# Reshaping a nanobody against a DUF1883 protein

The starting design is a 126-residue nanobody modelled against a DUF1883 domain-containing protein from Alkalicoccus.

Target sequence: MAQKQLYRYLREGDTLEVDADDEVQVYLMDLTNFRKYQSSQSFFRYGGKITRSPSRIKVPKTGPWYIVVNSSEHRKKPVHYTISFI

Starting nanobody: QVQLVESGGGLVQAGGSLRLSCAVSGRTDDILQVGWFRQAPGKEREFVATIDTFEGVPLYADSVKGRFTISRDTAKNMVFLQMNSLKIEDTALYYCAVEGMGKKRIGNFPDDYDYWGQGTQVTVSS

Structure prediction before any mutation:
């Protein structure tokens, strides 16, 4: 499983627009839930499995967020994706 | 507006250790992440490790996990890559790179990184 993670400060109403050429998993997590995610505990997240492009994830509240992108390596081709902040 | 200078590369025997340094200067208040990437002859540049400037959370490529450690000295604007248990396949030109604030789109590595150093050579011998 290929993984990417990044921090962003986002505002309520911002939208993550995900465009991918194959299935990708995009989680949007606040700091508390990101820490649970890292610790393999139960966590809450926005987004999920993205099977259609474009897909949109709304930012529900202003503050710091972690974005985690997971893509399968079972396929012979890397998944190419773009996330736009609109 | 960001300048990066890598150092610490060299020749080392397999099983040995090296520590790479990246001095970051310029407009450093806009940096979101700092990363190490590497390129072996005839291969594409590949992700090695990143560290964010918020909580200092690292991410590692599977090939280096458990052997390499990325760390940051915020007072000195320095980022380090401690490389232990080096293997011949770790031989590459190692680049420091930064992702800056204000980018409206992101994608696969390494396309997200805006500023790059010149690289420092690491050569692992048997």
């Amino acid at each position: 499983m290929a993984q990417k993670q990044l921090y962003r400060y986002l505002r309520e109403g911002d939208t993550l627009e995900v465009d991918a050429d194959d299935e990708v998993q995009v989680y949007l997590m606040d700091l508390t839930n990101f820490r649970k995610y890292q610790s393999s505990q139960s966590f809450f997240r926005y987004g999920g499995k993205i099977t259609r492009s474009p897909s949109r994830i709304k930012v529900p509240k202003t503050g710091p967020w972690y974005i985690v992108v997971n893509s399968s390596e079972h396929r012979k081709k890397p998944v190419h994706y773009t996330i736009s902040f609109i | 507006q960001v300048q990066l200078v890598e150092s610490g590369g060299g020749l080392v025997q397999a099983g040995g250790s090296l520590r790479l340094s990246c001095a970051v200067s310029g407009r450093t208040d806009d940096i979101l992440q700092v990363g190490w990437f590497r390129q072996a002859p005839g291969k594409e540049r590949e992700f090695v490790a990143t560290i964010d400037t918020f909580e200092g959370v690292p991410l590692y490529a599977d090939s280096v996990k458990g052997r390499f450690t990325i760390s940051r000295d915020t007072a000195k604007n320095m980022v380090f890559l401690q490389m232990n248990s080096l293997k011949i396949e770790d031989t590459a030109l190692y680049y420091c790179a930064v992702e800056g604030m204000g980018k409206k789109r992101i994608g696969n590595f390494p396309d997200d990184y805006d500023y790059w150093g010149q690289g420092t050579q690491v050569t692992v011998s048997s």

Numbering is sequential along each chain, not by an antibody scheme. The binder's CDR1 rests on the target strand carrying Leu6, Tyr7 and Arg8. CDR2 covers target Tyr66 and the helix bearing Leu31, Phe34 and Arg35. CDR3 pairs with the backbone at target Ile83 and Phe85 and makes salt bridges to target Lys4 and Arg8.

All structures and outcomes here are model predictions, untested by experiment. Mutations are always in the binder.

## 1. Positions 32, 55, 58 and 59

Changing leucine 32 to arginine, glutamate 55 to aspartate, proline 58 to asparagine and leucine 59 to glutamine greatly weakens predicted binding. No reliable pose emerges. Binder Leu32 packs against target Tyr7 and Arg8, so an arginine there may meet a like charge, but no single mutation can be blamed.

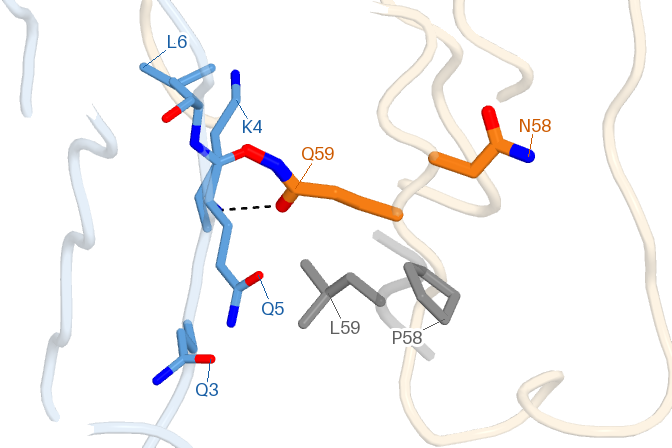
Leucine 59 to glutamine and proline 58 to asparagine near target Lys4 and Gln5, with old side chains gray, new ones orange and target residues blue. Each close-up shows one of several predicted models, with close polar atoms joined by dashes; a bond that most other predictions lack is treated as absent in the text.

## 2. Positions 52, 54, 57 and 107

With aspartate 52 to asparagine, phenylalanine 54 to asparagine, valine 57 to threonine and glycine 107 to proline, predicted affinity falls sharply. The model cannot place this variant confidently. It gives up the ring that lies against target Tyr7, Leu31, Pro64 and Tyr66, and proline may distort the backbone that hydrogen-bonds to target Lys4.

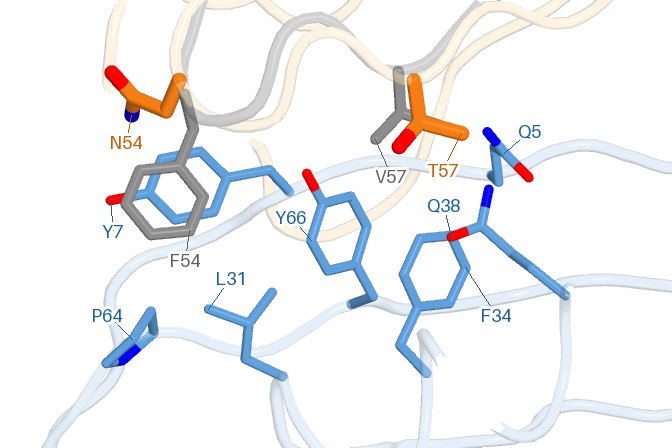
Phenylalanine 54 to asparagine and valine 57 to threonine, laid onto the earlier pose near target Tyr7, Phe34 and Tyr66.

## 3. Positions 59 and 105

Binding-wise, the variant with leucine 59 to histidine and arginine 105 to tryptophan is predicted to be badly impaired. The original side chains touch target Gln3 to Gln5 and Thr82, respectively. The rigid rings may fit poorly, though the pose is too uncertain to tell.

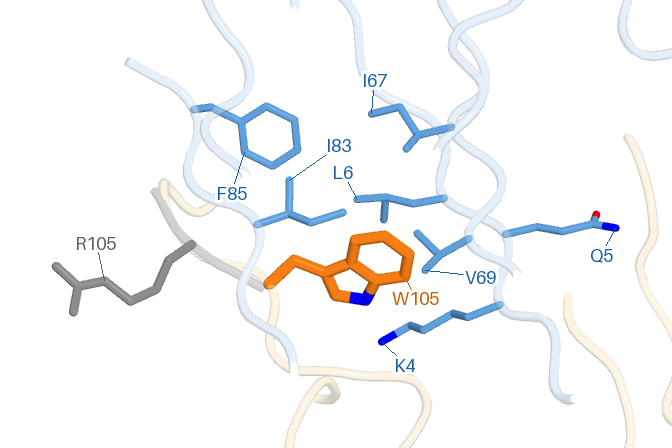
Arginine 105 to tryptophan near target Leu6, Ile67 and Ile83.

## 4. Positions 107 and 108

Glycine 107 to asparagine with asparagine 108 to glutamine likely gives a far poorer binder, with no dependable pose. Binder Asn108 hydrogen-bonds to the backbone of target Val79 and Tyr81. A longer amide may miss those partners, and a side chain at 107 may crowd the loop.

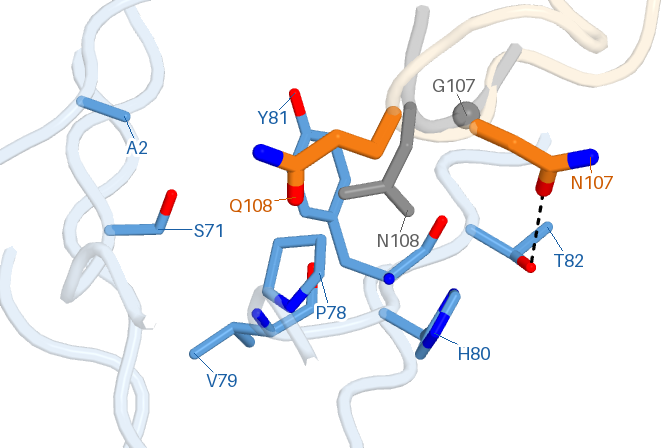
Glycine 107 to asparagine and asparagine 108 to glutamine near target Val79, His80 and Tyr81.

## 5. Positions 99 and 104

The predicted consequence of glutamate 99 to tryptophan and lysine 104 to methionine is much weaker binding. No convincing complex forms. Tryptophan cannot replace the salt bridge to target Arg8, whereas binder Lys104 holds target Phe85 through backbone atoms that methionine also has.

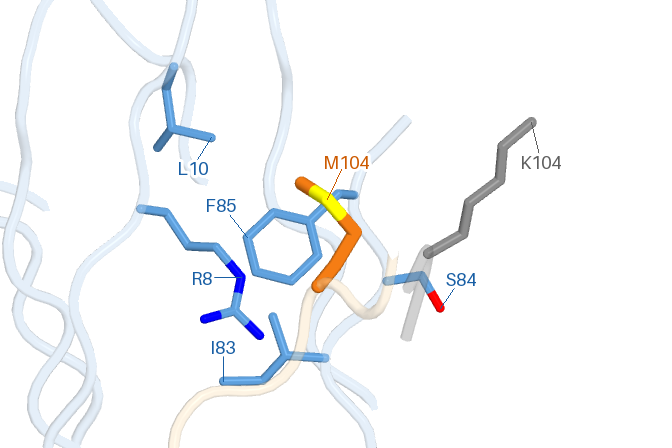
Lysine 104 to methionine, laid onto the earlier pose near target Ile83 and Phe85.

## 6. Positions 57 and 108

For valine 57 to leucine and asparagine 108 to phenylalanine, computed affinity drops steeply and the pose is unresolved. Leucine changes the shape presented to target Phe34, while a phenyl ring cannot make the asparagine's hydrogen bonds. Either could matter.

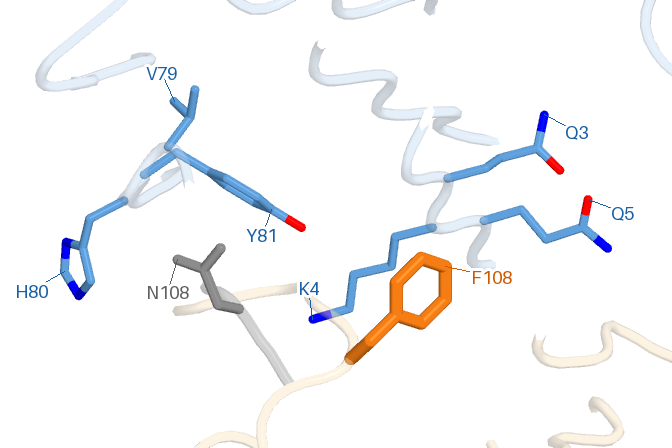
Asparagine 108 to phenylalanine, laid onto the earlier pose near target Val79, His80 and Tyr81.

## 7. Positions 105 and 109

The variant with arginine 105 to isoleucine and phenylalanine 109 to lysine is severely impaired in predicted binding. It has no trustworthy pose. Binder Phe109 rests against target Lys4, so a lysine there could be repelled. The effect of losing the arginine beside target Thr82 cannot be separated out.

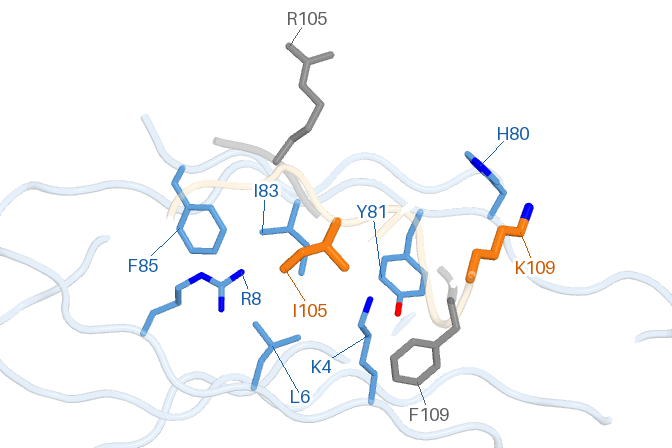
Arginine 105 to isoleucine and phenylalanine 109 to lysine, laid onto the earlier pose near target Lys4, Leu6 and Ile83.

## 8. Positions 99 and 104

Glutamate 99 to lysine with lysine 104 to tyrosine is expected to bind far worse, again without a settled pose. Charge reversal plausibly turns attraction to target Arg8 into repulsion, although position 104 also changes. The starting design remains the best design so far.

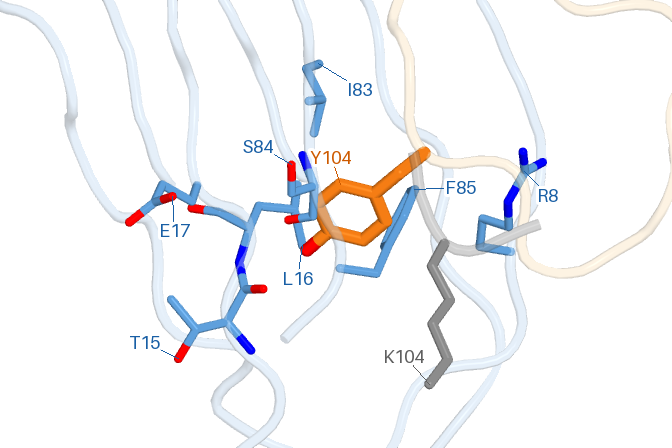
Lysine 104 to tyrosine, laid onto the earlier pose near target Ser84 and Phe85.

## 9. Positions 55 and 105

Changing glutamate 55 to alanine and arginine 105 to isoleucine strengthens predicted binding, and both are carried forward. Binder Ala55 still touches target Leu31 but loses the salt bridge to target Arg35. Binder Ile105 contacts target Ser84 as well as Thr82, and its branched side chain may suit strand pairing. Binder Gln33 also gains a hydrogen bond to the backbone of target Tyr7.

Ile105 appeared in variant 7 too, which suggests that Lys109 was the difficulty there.

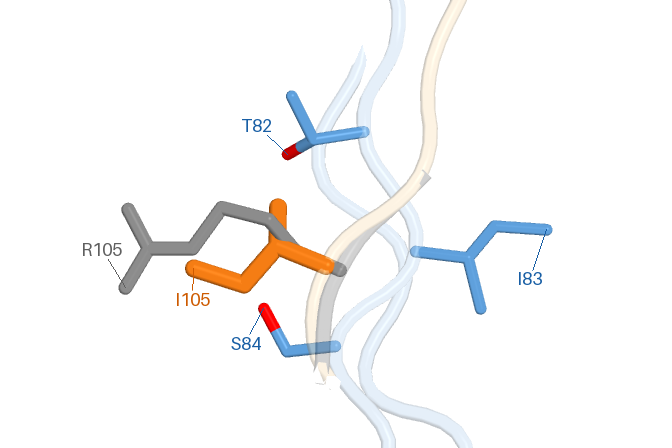
Arginine 105 to isoleucine near target Thr82, Ile83 and Ser84.

## 10. Positions 55, 57, 108 and 109

With alanine 55 to glutamate, valine 57 to isoleucine, asparagine 108 to proline and phenylalanine 109 to glycine, predicted affinity rises. This becomes the best design so far.

Binder Glu55 restores the salt bridge to target Arg35, and Ile57 keeps the packing on target Phe34 and Tyr66. Binder Pro108 gives up the asparagine's hydrogen bonds and leans on target His80, while the Gly109 backbone bonds to target Lys4.

CDR3 appears to slide by one residue. Binder Lys104 loses its backbone bond to target Phe85, and Ile105 takes over from Ile106 against target Leu6, also reaching target Ile67. This nonpolar fit may explain the gain, but no mutation is isolated.

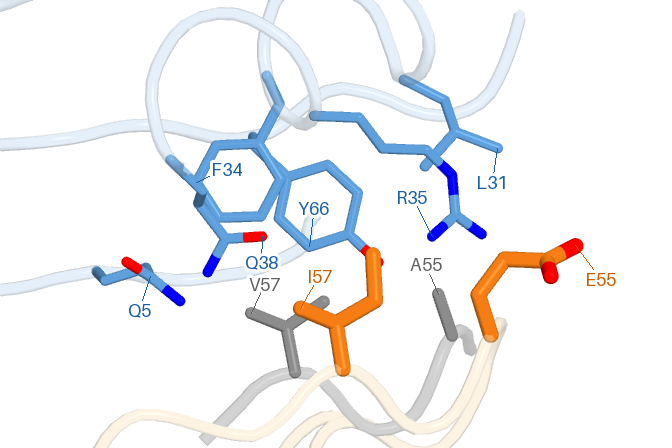
Valine 57 to isoleucine and alanine 55 to glutamate near target Leu31, Phe34, Arg35 and Tyr66.

## 11. Positions 32, 100, 106 and 108

Binding-wise, the variant with leucine 32 to alanine, glycine 100 to arginine, isoleucine 106 to threonine and proline 108 to asparagine is predicted to be impaired. Binder Ala32 and Arg100 only graze target Arg8. Binder Thr106 lacks its predecessor's backbone bond to target Lys4, and Gly109 loses its own. Binder Asn108 finds no lasting partner, so a side chain that once fitted may not suit the rearranged loop.

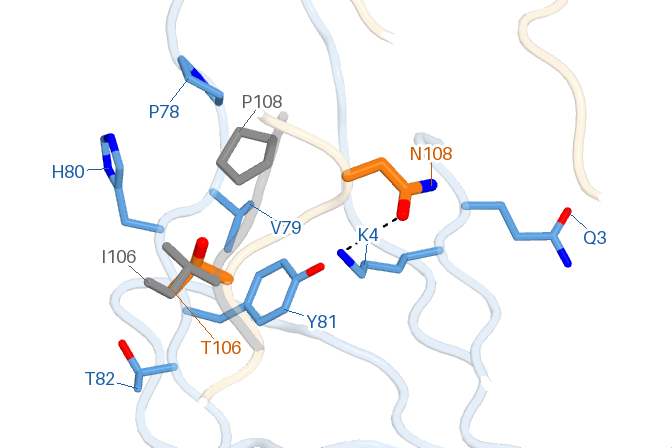
Isoleucine 106 to threonine and proline 108 to asparagine near target Lys4, His80 and Tyr81.

## 12. Positions 54 and 58

Phenylalanine 54 to valine with proline 58 to leucine likely binds far worse than the best design so far. The pose is unreliable. Valine probably cannot span target Tyr7 and Pro64 as the ring does. Binder Pro58 only brushes the target, but may hold CDR2 in shape.

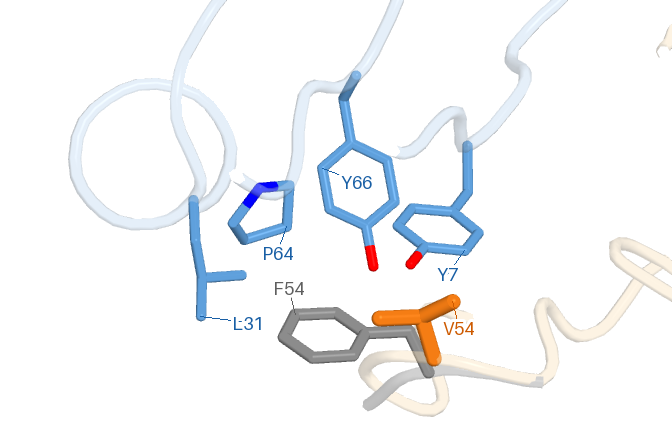
Phenylalanine 54 to valine, laid onto the earlier pose near target Tyr7 and Pro64.

## 13. Positions 100 and 112

The predicted consequence of glycine 100 to aspartate and aspartate 112 to serine is much weaker binding. Binder Asp100 makes no stable contact, and Ser112 reduces a salt bridge with target Lys4 to a hydrogen bond. Binder Glu99 now pairs with that lysine, but Gln33 loses its hold on target Leu6 and Tyr7, suggesting a wider disturbance.

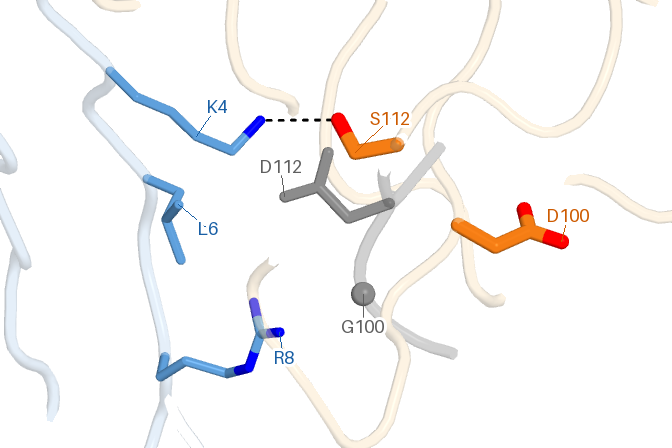
Aspartate 112 to serine and glycine 100 to aspartate near target Lys4 and Arg8.

## 14. Positions 33 and 105

For glutamine 33 to tyrosine and isoleucine 105 to valine, computed affinity falls heavily and no clear pose remains. Tyrosine may be too bulky where the glutamine bonds to the backbone of target Tyr7. Valine may underfill the space among target Leu6, Ile67, Ile83 and Phe85.

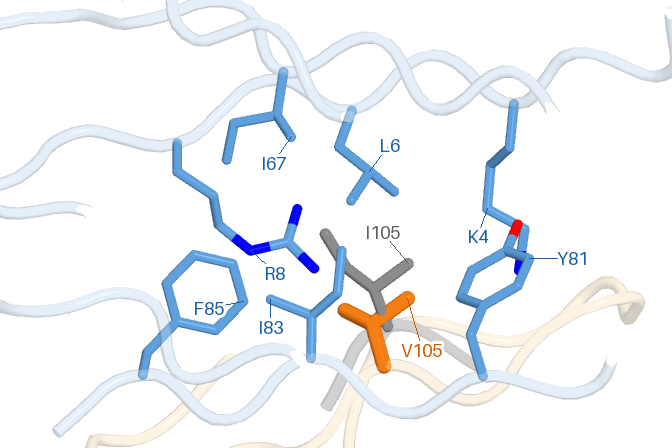
Isoleucine 105 to valine near target Leu6, Ile67, Ile83 and Phe85.

## 15. Positions 32 and 107

The variant with leucine 32 to proline and glycine 107 to serine is strongly impaired in predicted binding. Binder Pro32 keeps contact with target Tyr7 but not Arg8, and Ile105 leaves target Ile67. Yet binder Ser107 retains the backbone bond to target Tyr81 and adds packing there. These modest changes do not explain so large a drop.

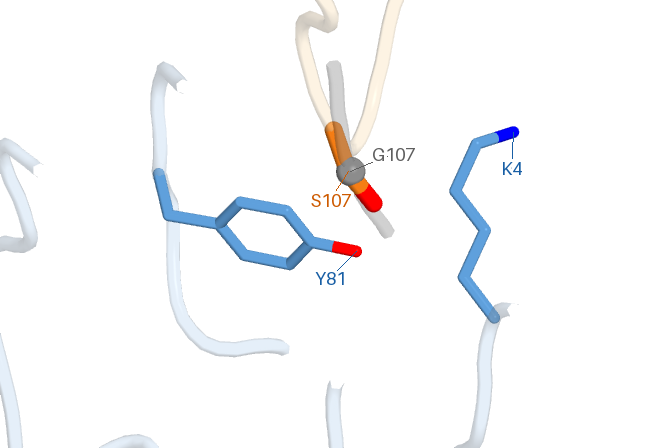
Glycine 107 to serine near target Lys4 and Tyr81.

## 16. Positions 32 and 59

Leucine 32 to alanine with leucine 59 to isoleucine likely gives a better binder, and both are kept. Binder Ala32 only skims target Tyr7 and Arg8, while Ile59 adds target Phe34 to its contact with Gln5. CDR2 seems to settle against the helix: binder Ile57 reaches target Leu31, and the Pro58 backbone bonds to target Gln38. Since Ala32 is tolerated here, the other mutations probably account for the loss in variant 11.

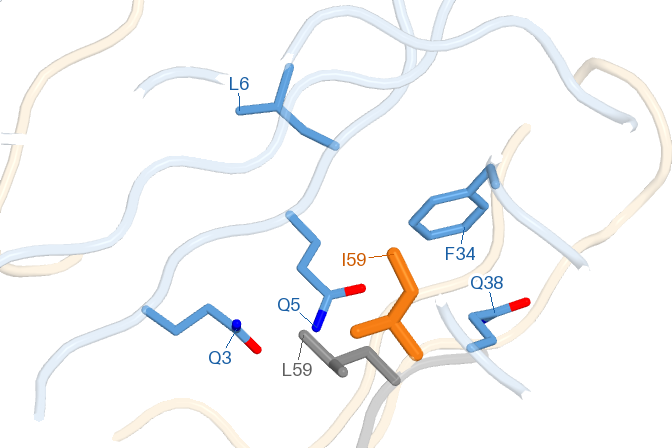
Leucine 59 to isoleucine near target Gln5, Phe34 and Gln38.

## 17. Positions 52 and 55

Changing aspartate 52 to glutamine and glutamate 55 to aspartate greatly weakens predicted binding. Binder Gln52 loses the hydrogen bond to target Tyr66, and the shorter Asp55 makes no salt bridge to target Arg35. Binder Ile57 also comes off target Phe34 and Tyr66. Variant 9 manages without that salt bridge, so its loss alone is an unlikely explanation.

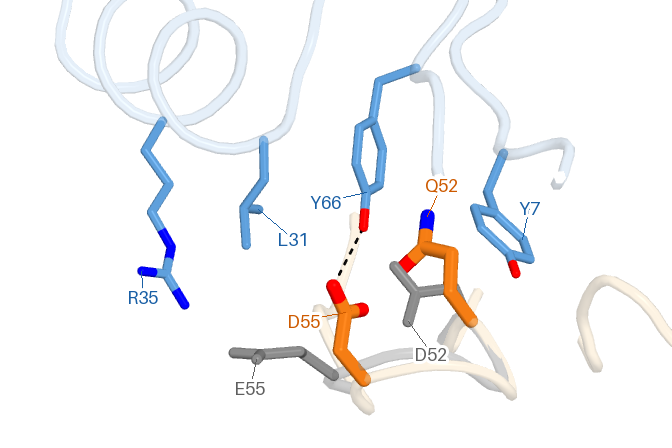
Aspartate 52 to glutamine and glutamate 55 to aspartate near target Tyr7, Arg35 and Tyr66.

## What this target wants from a binder

The best design overall is variant 16, predicted to bind far better than the start, with a confidently modelled interface. Its new residues are Ala32, Ile57, Ile59, Ile105, Pro108 and Gly109.

Final nanobody: QVQLVESGGGLVQAGGSLRLSCAVSGRTDDIAQVGWFRQAPGKEREFVATIDTFEGIPIYADSVKGRFTISRDTAKNMVFLQMNSLKIEDTALYYCAVEGMGKKIIGPGPDDYDYWGQGTQVTVSS

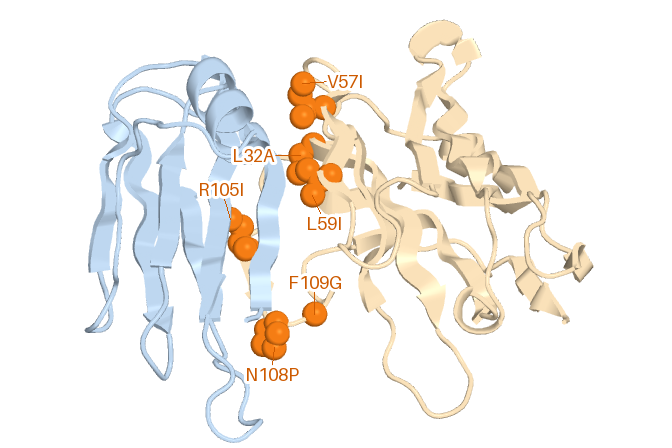
The final complex, with the target pale blue, the binder pale orange and side chains that differ from the start as orange spheres.

Mutations always come in groups, so each preference is an inference. In CDR3, the predictions favor isoleucine at 105 against target Leu6, Ile67, Ile83 and Phe85, with backbone pairing to target Tyr81 and Ile83. Gly107, Pro108 and Gly109 suit the adjoining stretch, and acids at binder 99 and 112 complement target Arg8 and Lys4.

In CDR2, they favor an aromatic ring at 54 against target Tyr7 and Pro64, aspartate at 52 for target Tyr66, and isoleucines at 57 and 59 against target Phe34. Glutamate at binder 55 reaches target Arg35, though alanine is tolerated. In CDR1, Gln33 supplies a hydrogen bond to the backbone of target Tyr7, and position 32 can be small.

The predictions argue against placing positive charge beside target Lys4 or Arg8, shrinking binder Phe54 or Ile105, replacing Asp52 or Gly107, and shortening Glu55 to aspartate.